User: A phenylalanine sits among the aliphatic side chains on a helical face of this Hahellaceae histidine kinase, possibly one domain of the protein. How do swaps in a two-helix minibinder affect binding there?

Target: MSSDDSLDKSLVDQCRSDANQLHELRNIVNAISMNTEVAKLKIENSQSSQEVFENLNRILNECKKFSSIVSLLRQQVDISDKTNQNSR

Starting binder: MKKSEIKKDLREIMELFESAVSTLWDAASSPDAPKSIQKQAKKIRKLIQIIIKEVKIILKSFKDKLNK

In silico complex, binder last:
């Protein structure tokens, strides 16, 4: 069952890509969480708005990375859905 | 990696994401927070709401295929 080298390699690459994307999403969430905790502490300790704003900008950039990865995942799902509709 | 495992992992990631954002929003909504910080937090919140909608579309697609 695993002898079709070309097709099997494509499926393995797709699965590995999805796992890498999920790993990246977990890393992004961890970075957001860390920057959120730091921003919260800075707000509570009345630290300068500039220092808080830097944490918020980092969070914003991580959210943009998250959105980019989600868009890639959604695009992969949309292609699959169109193939499914075409099979009818 | 199975589609059911991808779906489960994505839900777990979303729960962590929403929790971190809720923490930020609670802190930024404080009346002690400067208005520029509140404005930036609202921008982040709007982007997150878009992300949540897109993830729900992905999860719905996985559910439809699993229910076949």
């Amino acid at each position: 069952m695993s002898s079709d080298d070309s097709l099997d390699k494509s499926l393995v690459d797709q699965c590995r890509s999805d796992a890498n994307q999920l790993h990246e999403l977990r890393n992004i969430v961890n970075a957001i969480s860390m920057n959120t905790e730091v921003a919260k502490l800075k707000i509570e300790n009345s630290q300068s708005s500039q220092e808080v704003f830097e944490n918020l900008n980092r969070i914003l950039n991580e959210c943009k990375k998250f959105s980019s990865i989600v868009s890639l995942l959604r695009q992969q799902v949309d292609i699959s859905d169109k193939t499914n509709q075409n099979s009818r | 990696m199975k589609k059911s495992e991808i779906k489960k992992d994505l839900r777990e990631i979303m729960e962590l994401f929403e929790s971190a954002v809720s923490t930020l929003w609670d802190a930024a909504s404080s009346p002690d927070a400067p208005k520029s910080i509140q404005k930036q937090a609202k921008k982040i919140r709007k982007l997150i709401q878009i992300i949540i909608k897109e993830v729900k579309i992905i999860l719905k697609s996985f559910k439809d295929k699993l229910n076949k």

Model: The structures and binding effects are all model predictions, so experiments might disagree. Each mutant is compared with the parent, the best binder so far. Swapped residues belong to the binder, and their contact partners to the target.

User: What about Lys43 to His, Glu54 to Met and Lys65 to Leu?

Model: Predicted affinity is far lower. In the parent, Glu54 on helix 2 rests against the target's Val70, while both lysines are peripheral. The mutant cannot be placed reliably, so contacts offer no explanation.

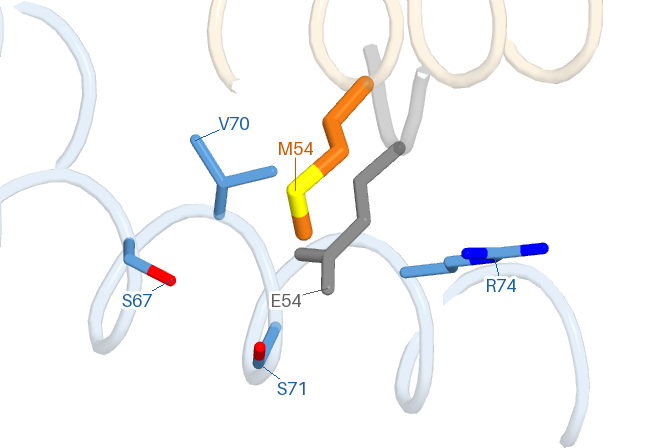
Glu54 to Met near Val70 and Arg74, with the old side chain gray, the new one orange and target residues blue. These views use one predicted model apiece and draw its polar contacts as dashes; the discussion ignores those that don't recur across predictions.

User: And Glu12 to Arg, Ile51 to Phe and Glu54 to Ile?

Model: This mutant is predicted to bind much worse, and its position is uncertain. Arg12 could repel the target's Arg26, formerly Glu12's salt-bridge partner. Phe51 might crowd the space Ile51 fills beside Cys63, Phe66 and Ser67.

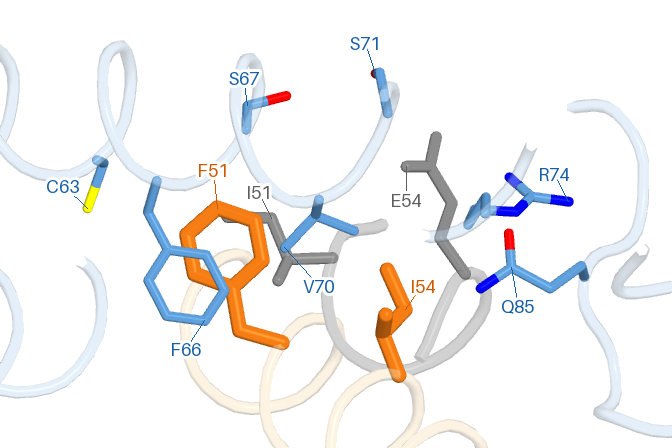
Ile51 to Phe and Glu54 to Ile near Cys63, Phe66, Ser67 and Val70.

User: Ile6 to Val, Glu12 to Asp and Leu47 to Ala?

Model: Predicted binding is reduced. All three shorten: Val6 keeps Leu22 but loses Asp18, Asp12 no longer reaches Arg26, and Ala47 only grazes Cys63. A new bridge from the binder's Glu54 to Arg74 apparently cannot compensate.

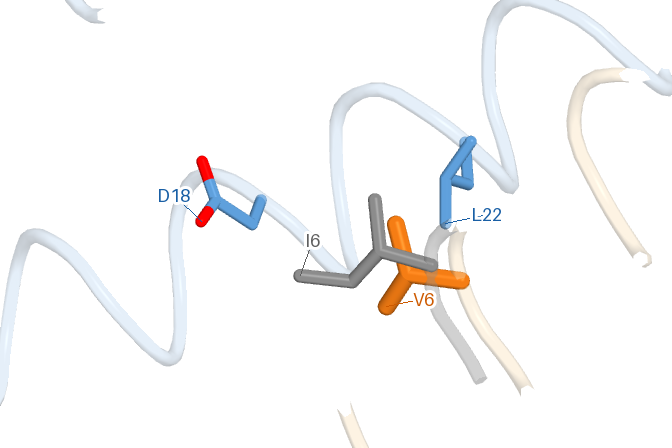
Ile6 to Val beside Asp18 and Leu22.

User: What does Glu54 to Lys do alone?

Model: It is predicted to weaken binding. No dependable arrangement emerges, but the swap puts a positive charge near the target's Arg74, so repulsion is plausible.

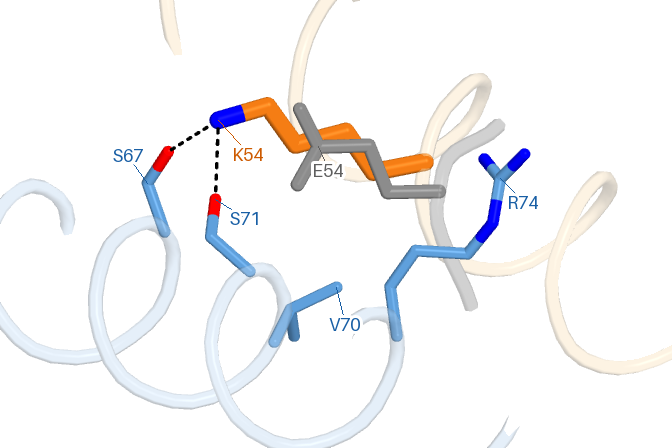
Glu54 to Lys near Val70 and Arg74.

User: Ala20 to Leu, in helix 1?

Model: Predicted affinity is lower. Alanine touches Ser33, and leucine adds Ile32 and Thr36. However, the binder's Ile13, Phe17 and Ala27 lose Leu25, Cys63 and Lys40 respectively, suggesting that the extra bulk displaces the helix.

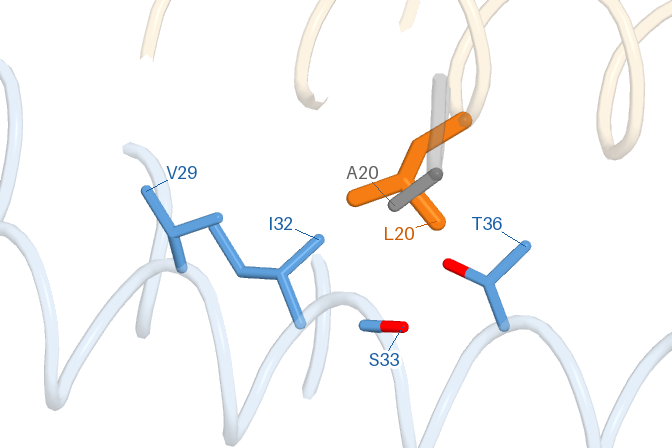
Ala20 to Leu beside Ile32, Ser33 and Thr36.

User: Ile13 to Leu?

Model: Predicted binding is improved, making this the parent. Residue 13 keeps Leu25 and Arg26 while trading Leu22 and Phe66 for Val29. Leucine branches farther from the backbone, which may suit this hydrophobic patch and the helix itself.

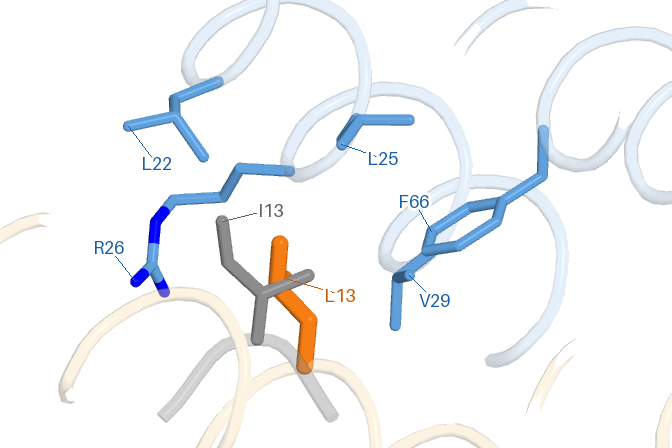
Ile13 to Leu among Leu22, Leu25, Arg26, Val29 and Phe66.

User: Pro34 to Leu, in the connecting loop?

Model: The swap is predicted to be harmful. Either residue just brushes Ser49, so contacts don't explain it. Proline may help shape the turn.

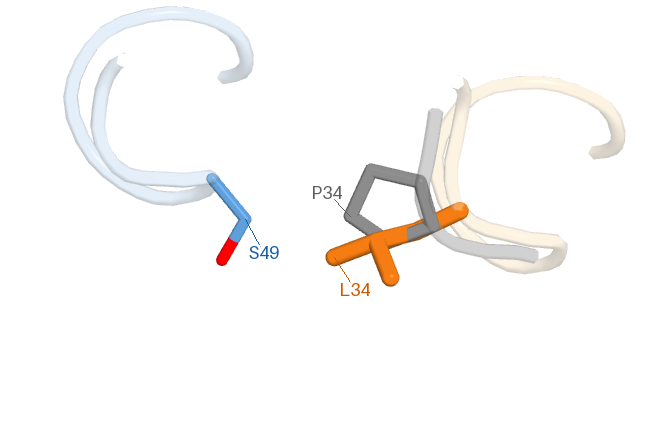
Pro34 to Leu near Ser49.

User: Lys3 to Ser with Asp9 to His?

Model: The pair is predicted to bind worse. Ser3 loses a faint touch on Ser80, and His9 meets Leu22 in place of Asp9's salt bridge to Arg26. That lost charge pair is the likelier cause.

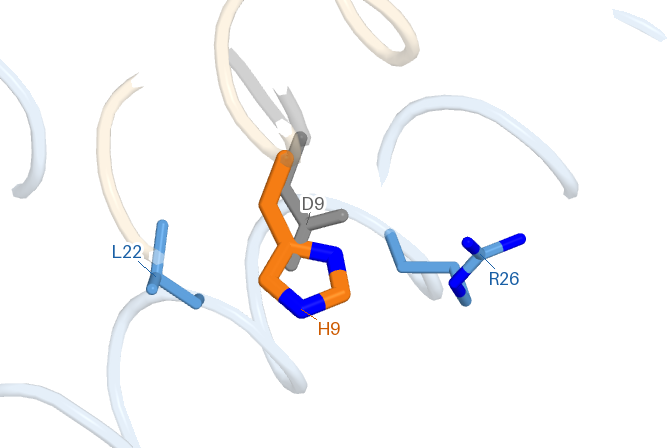
Asp9 to His beside Leu22 and Arg26.

User: Leu24 to Arg?

Model: Predicted affinity is much lower, with no trustworthy placement. Leu24, late in helix 1, lies against the target's Leu56, where burying a charge would probably be costly.

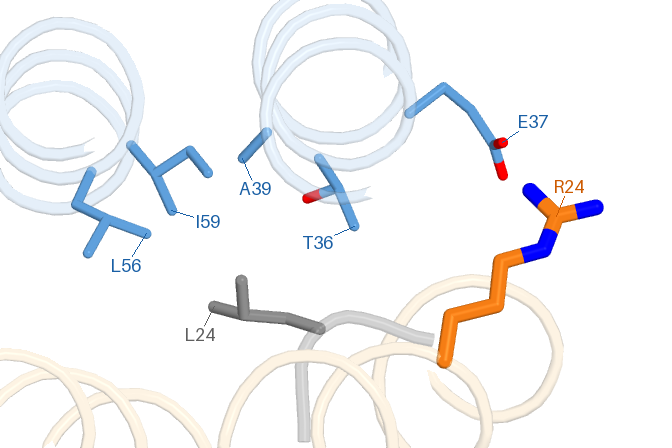
Leu24 to Arg, laid onto the parent's pose, near Thr36, Leu56 and Ile59.

User: Ile6 to Lys?

Model: This swap is predicted to strengthen binding and is carried forward. Lysine keeps isoleucine's contact with Leu22 and adds a salt bridge to Asp18. A long carbon chain with a charged tip seems suited to this edge of the site.

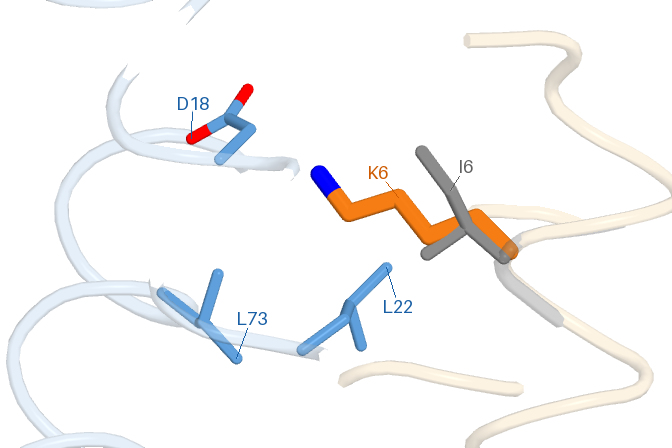
Ile6 to Lys beside Asp18 and Leu22.

User: Lys6 to Ile, Gln40 to Ala and Ile51 to Val?

Model: Predicted binding is greatly reduced. Position 6 loses its Asp18 bridge and Leu22. On helix 2, Ala40 keeps Phe53 but gives up Leu56 and the hydrogen bond to Asn57, while Val51 loses Cys63. Any of these could contribute.

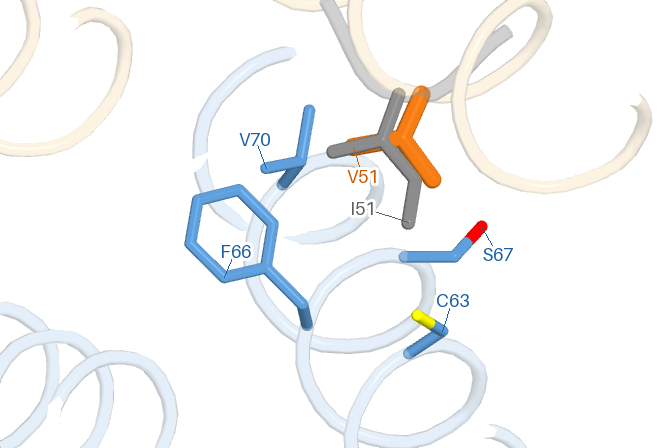
Ile51 to Val beside Cys63, Phe66 and Ser67.

User: Lys2 to Thr, Ile51 to Leu and Ile57 to Asp?

Model: Predicted affinity is higher, and all three enter the parent. Position 2 has no lasting contact either way, Leu51 retains Cys63, Phe66 and Ser67, and position 57 loses Arg74. The binder's Met14 and Val55 now reach Phe66, hinting at a better fit, but no single swap can be credited.

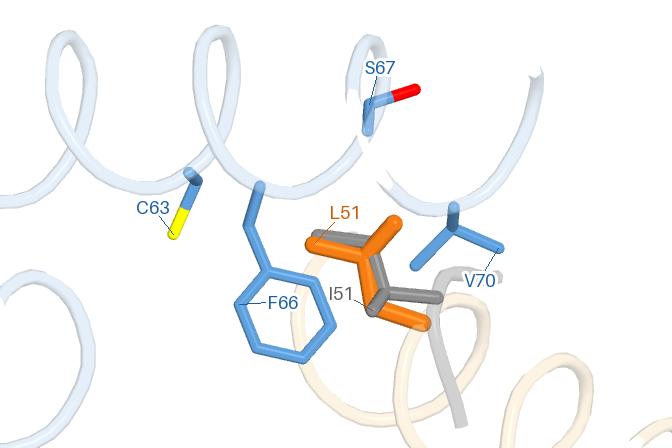
Ile51 to Leu beside Cys63, Phe66 and Ser67.

User: Ala20 to Leu with Ile37 to Val?

Model: Together they are predicted to weaken binding sharply. Leu20 adds Ile32 to its Ser33 contact. Val37, early in helix 2, keeps Ser49, Val52 and Phe53 and adds Ile43. Suspicion falls on Leu20, given its earlier result alone.

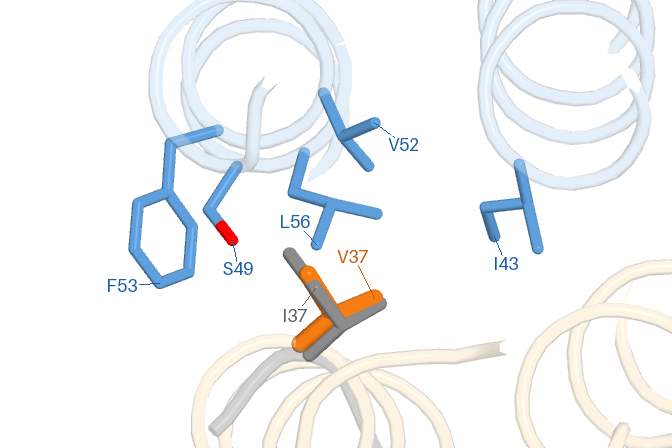
Ile37 to Val among Ile43, Ser49, Val52 and Phe53.

User: Gln40 to Glu, Ile48 to Leu and Glu54 to Asp?

Model: This mutant is predicted to bind far worse. Glu40 still meets Phe53 and Leu56, Leu48 adds Ile32 to Cys63, and Asp54 keeps Val70 while bridging to Arg74. Those contacts don't explain the drop, though a charge against hydrophobic Phe53 and Leu56 may be unfavorable.

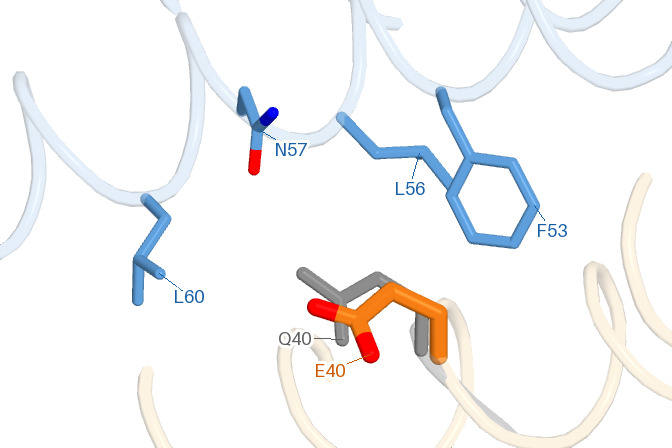
Gln40 to Glu near Phe53, Leu56 and Asn57.

User: Leu24 to His?

Model: Predicted affinity is far lower, and the complex is uncertain. Leu24 only skims Thr36 and Leu56 in this parent, yet histidine fares as poorly as arginine, suggesting that this spot needs a nonpolar side chain.

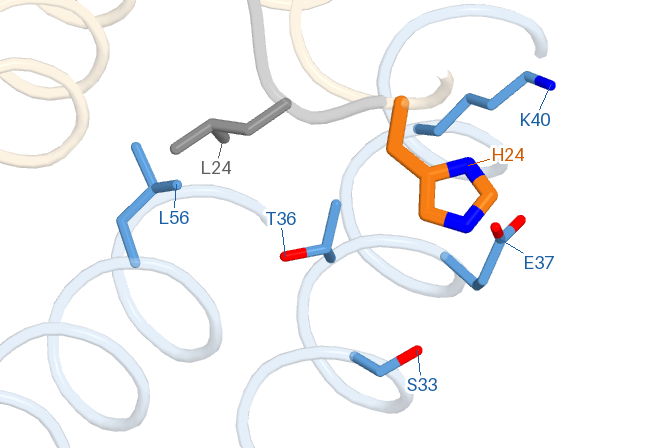
Leu24 to His, laid onto the parent's pose, near Thr36 and Leu56.

User: Met1 to Leu with Ala20 to Phe?

Model: The combination is predicted to be very harmful. At the binder's tip, residue 1 loses Leu22. Phe20 extends beyond Ser33 to Val29 and Ile32, but, like leucine there, may be too bulky.

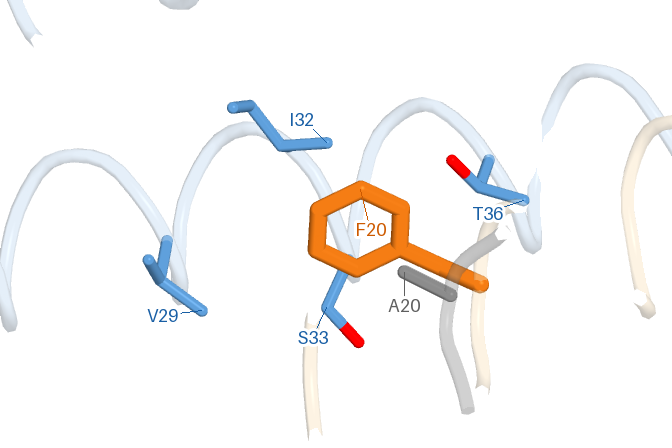
Ala20 to Phe beside Val29, Ile32 and Ser33.

User: Phe17 to Leu with Ile37 to Val?

Model: Predicted binding is improved, and both swaps are kept. In mid-helix 1, Leu17 retains Val29 and Phe66 but releases Ile32, while Val37 again adds Ile43. Smaller side chains may let the helices settle, though neither swap is isolated. The result supports Leu20 as the problem in Val37's earlier pairing.

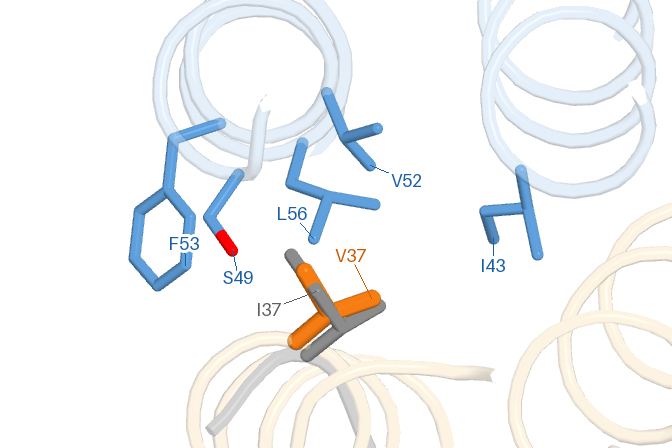
Ile37 to Val among Ile43, Ser49, Val52 and Phe53.

User: Which design is best overall?

Model: That last mutant, which has a confidently modelled interface and is predicted to bind far better than the start. It carries Thr2, Lys6, Leu13, Leu17, Val37, Leu51 and Asp57.

Final binder: MTKSEKKKDLRELMELLESAVSTLWDAASSPDAPKSVQKQAKKIRKLIQILIKEVKDILKSFKDKLNK

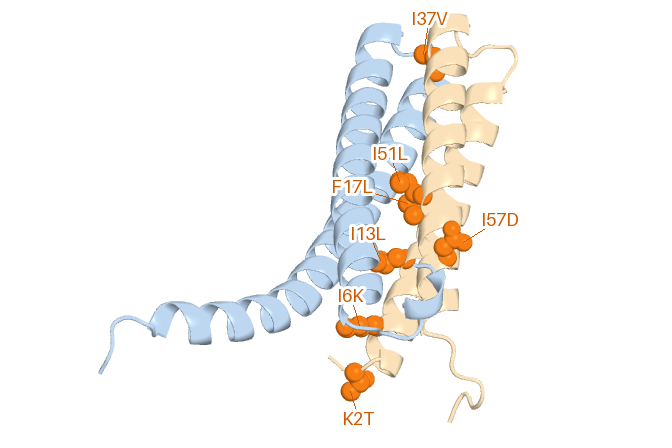
The final complex, with the target pale blue, the binder pale orange and changed side chains as orange spheres.

User: What does this target want from a binder?

Model: The predictions favor a core of medium-sized aliphatic side chains. The binder's Leu13 and Leu17 cover the target's Val29, and Leu17, Leu51 and Val55 surround Phe66. Leu24 and Ile44 meet Leu56, while Val37 sits against Ile43, Val52 and Phe53.

Around that core, they favor complementary polar groups: the binder's Lys6 with Asp18, Asp9 with Arg26, neutral Gln40 with Asn57, and Glu54 near Arg74. Position 20 does best small, and the loop with Pro34.

They disfavor bulk at binder position 20, polar or charged residues at 24 and a positive charge at 54. Added contacts alone do not ensure higher predicted affinity.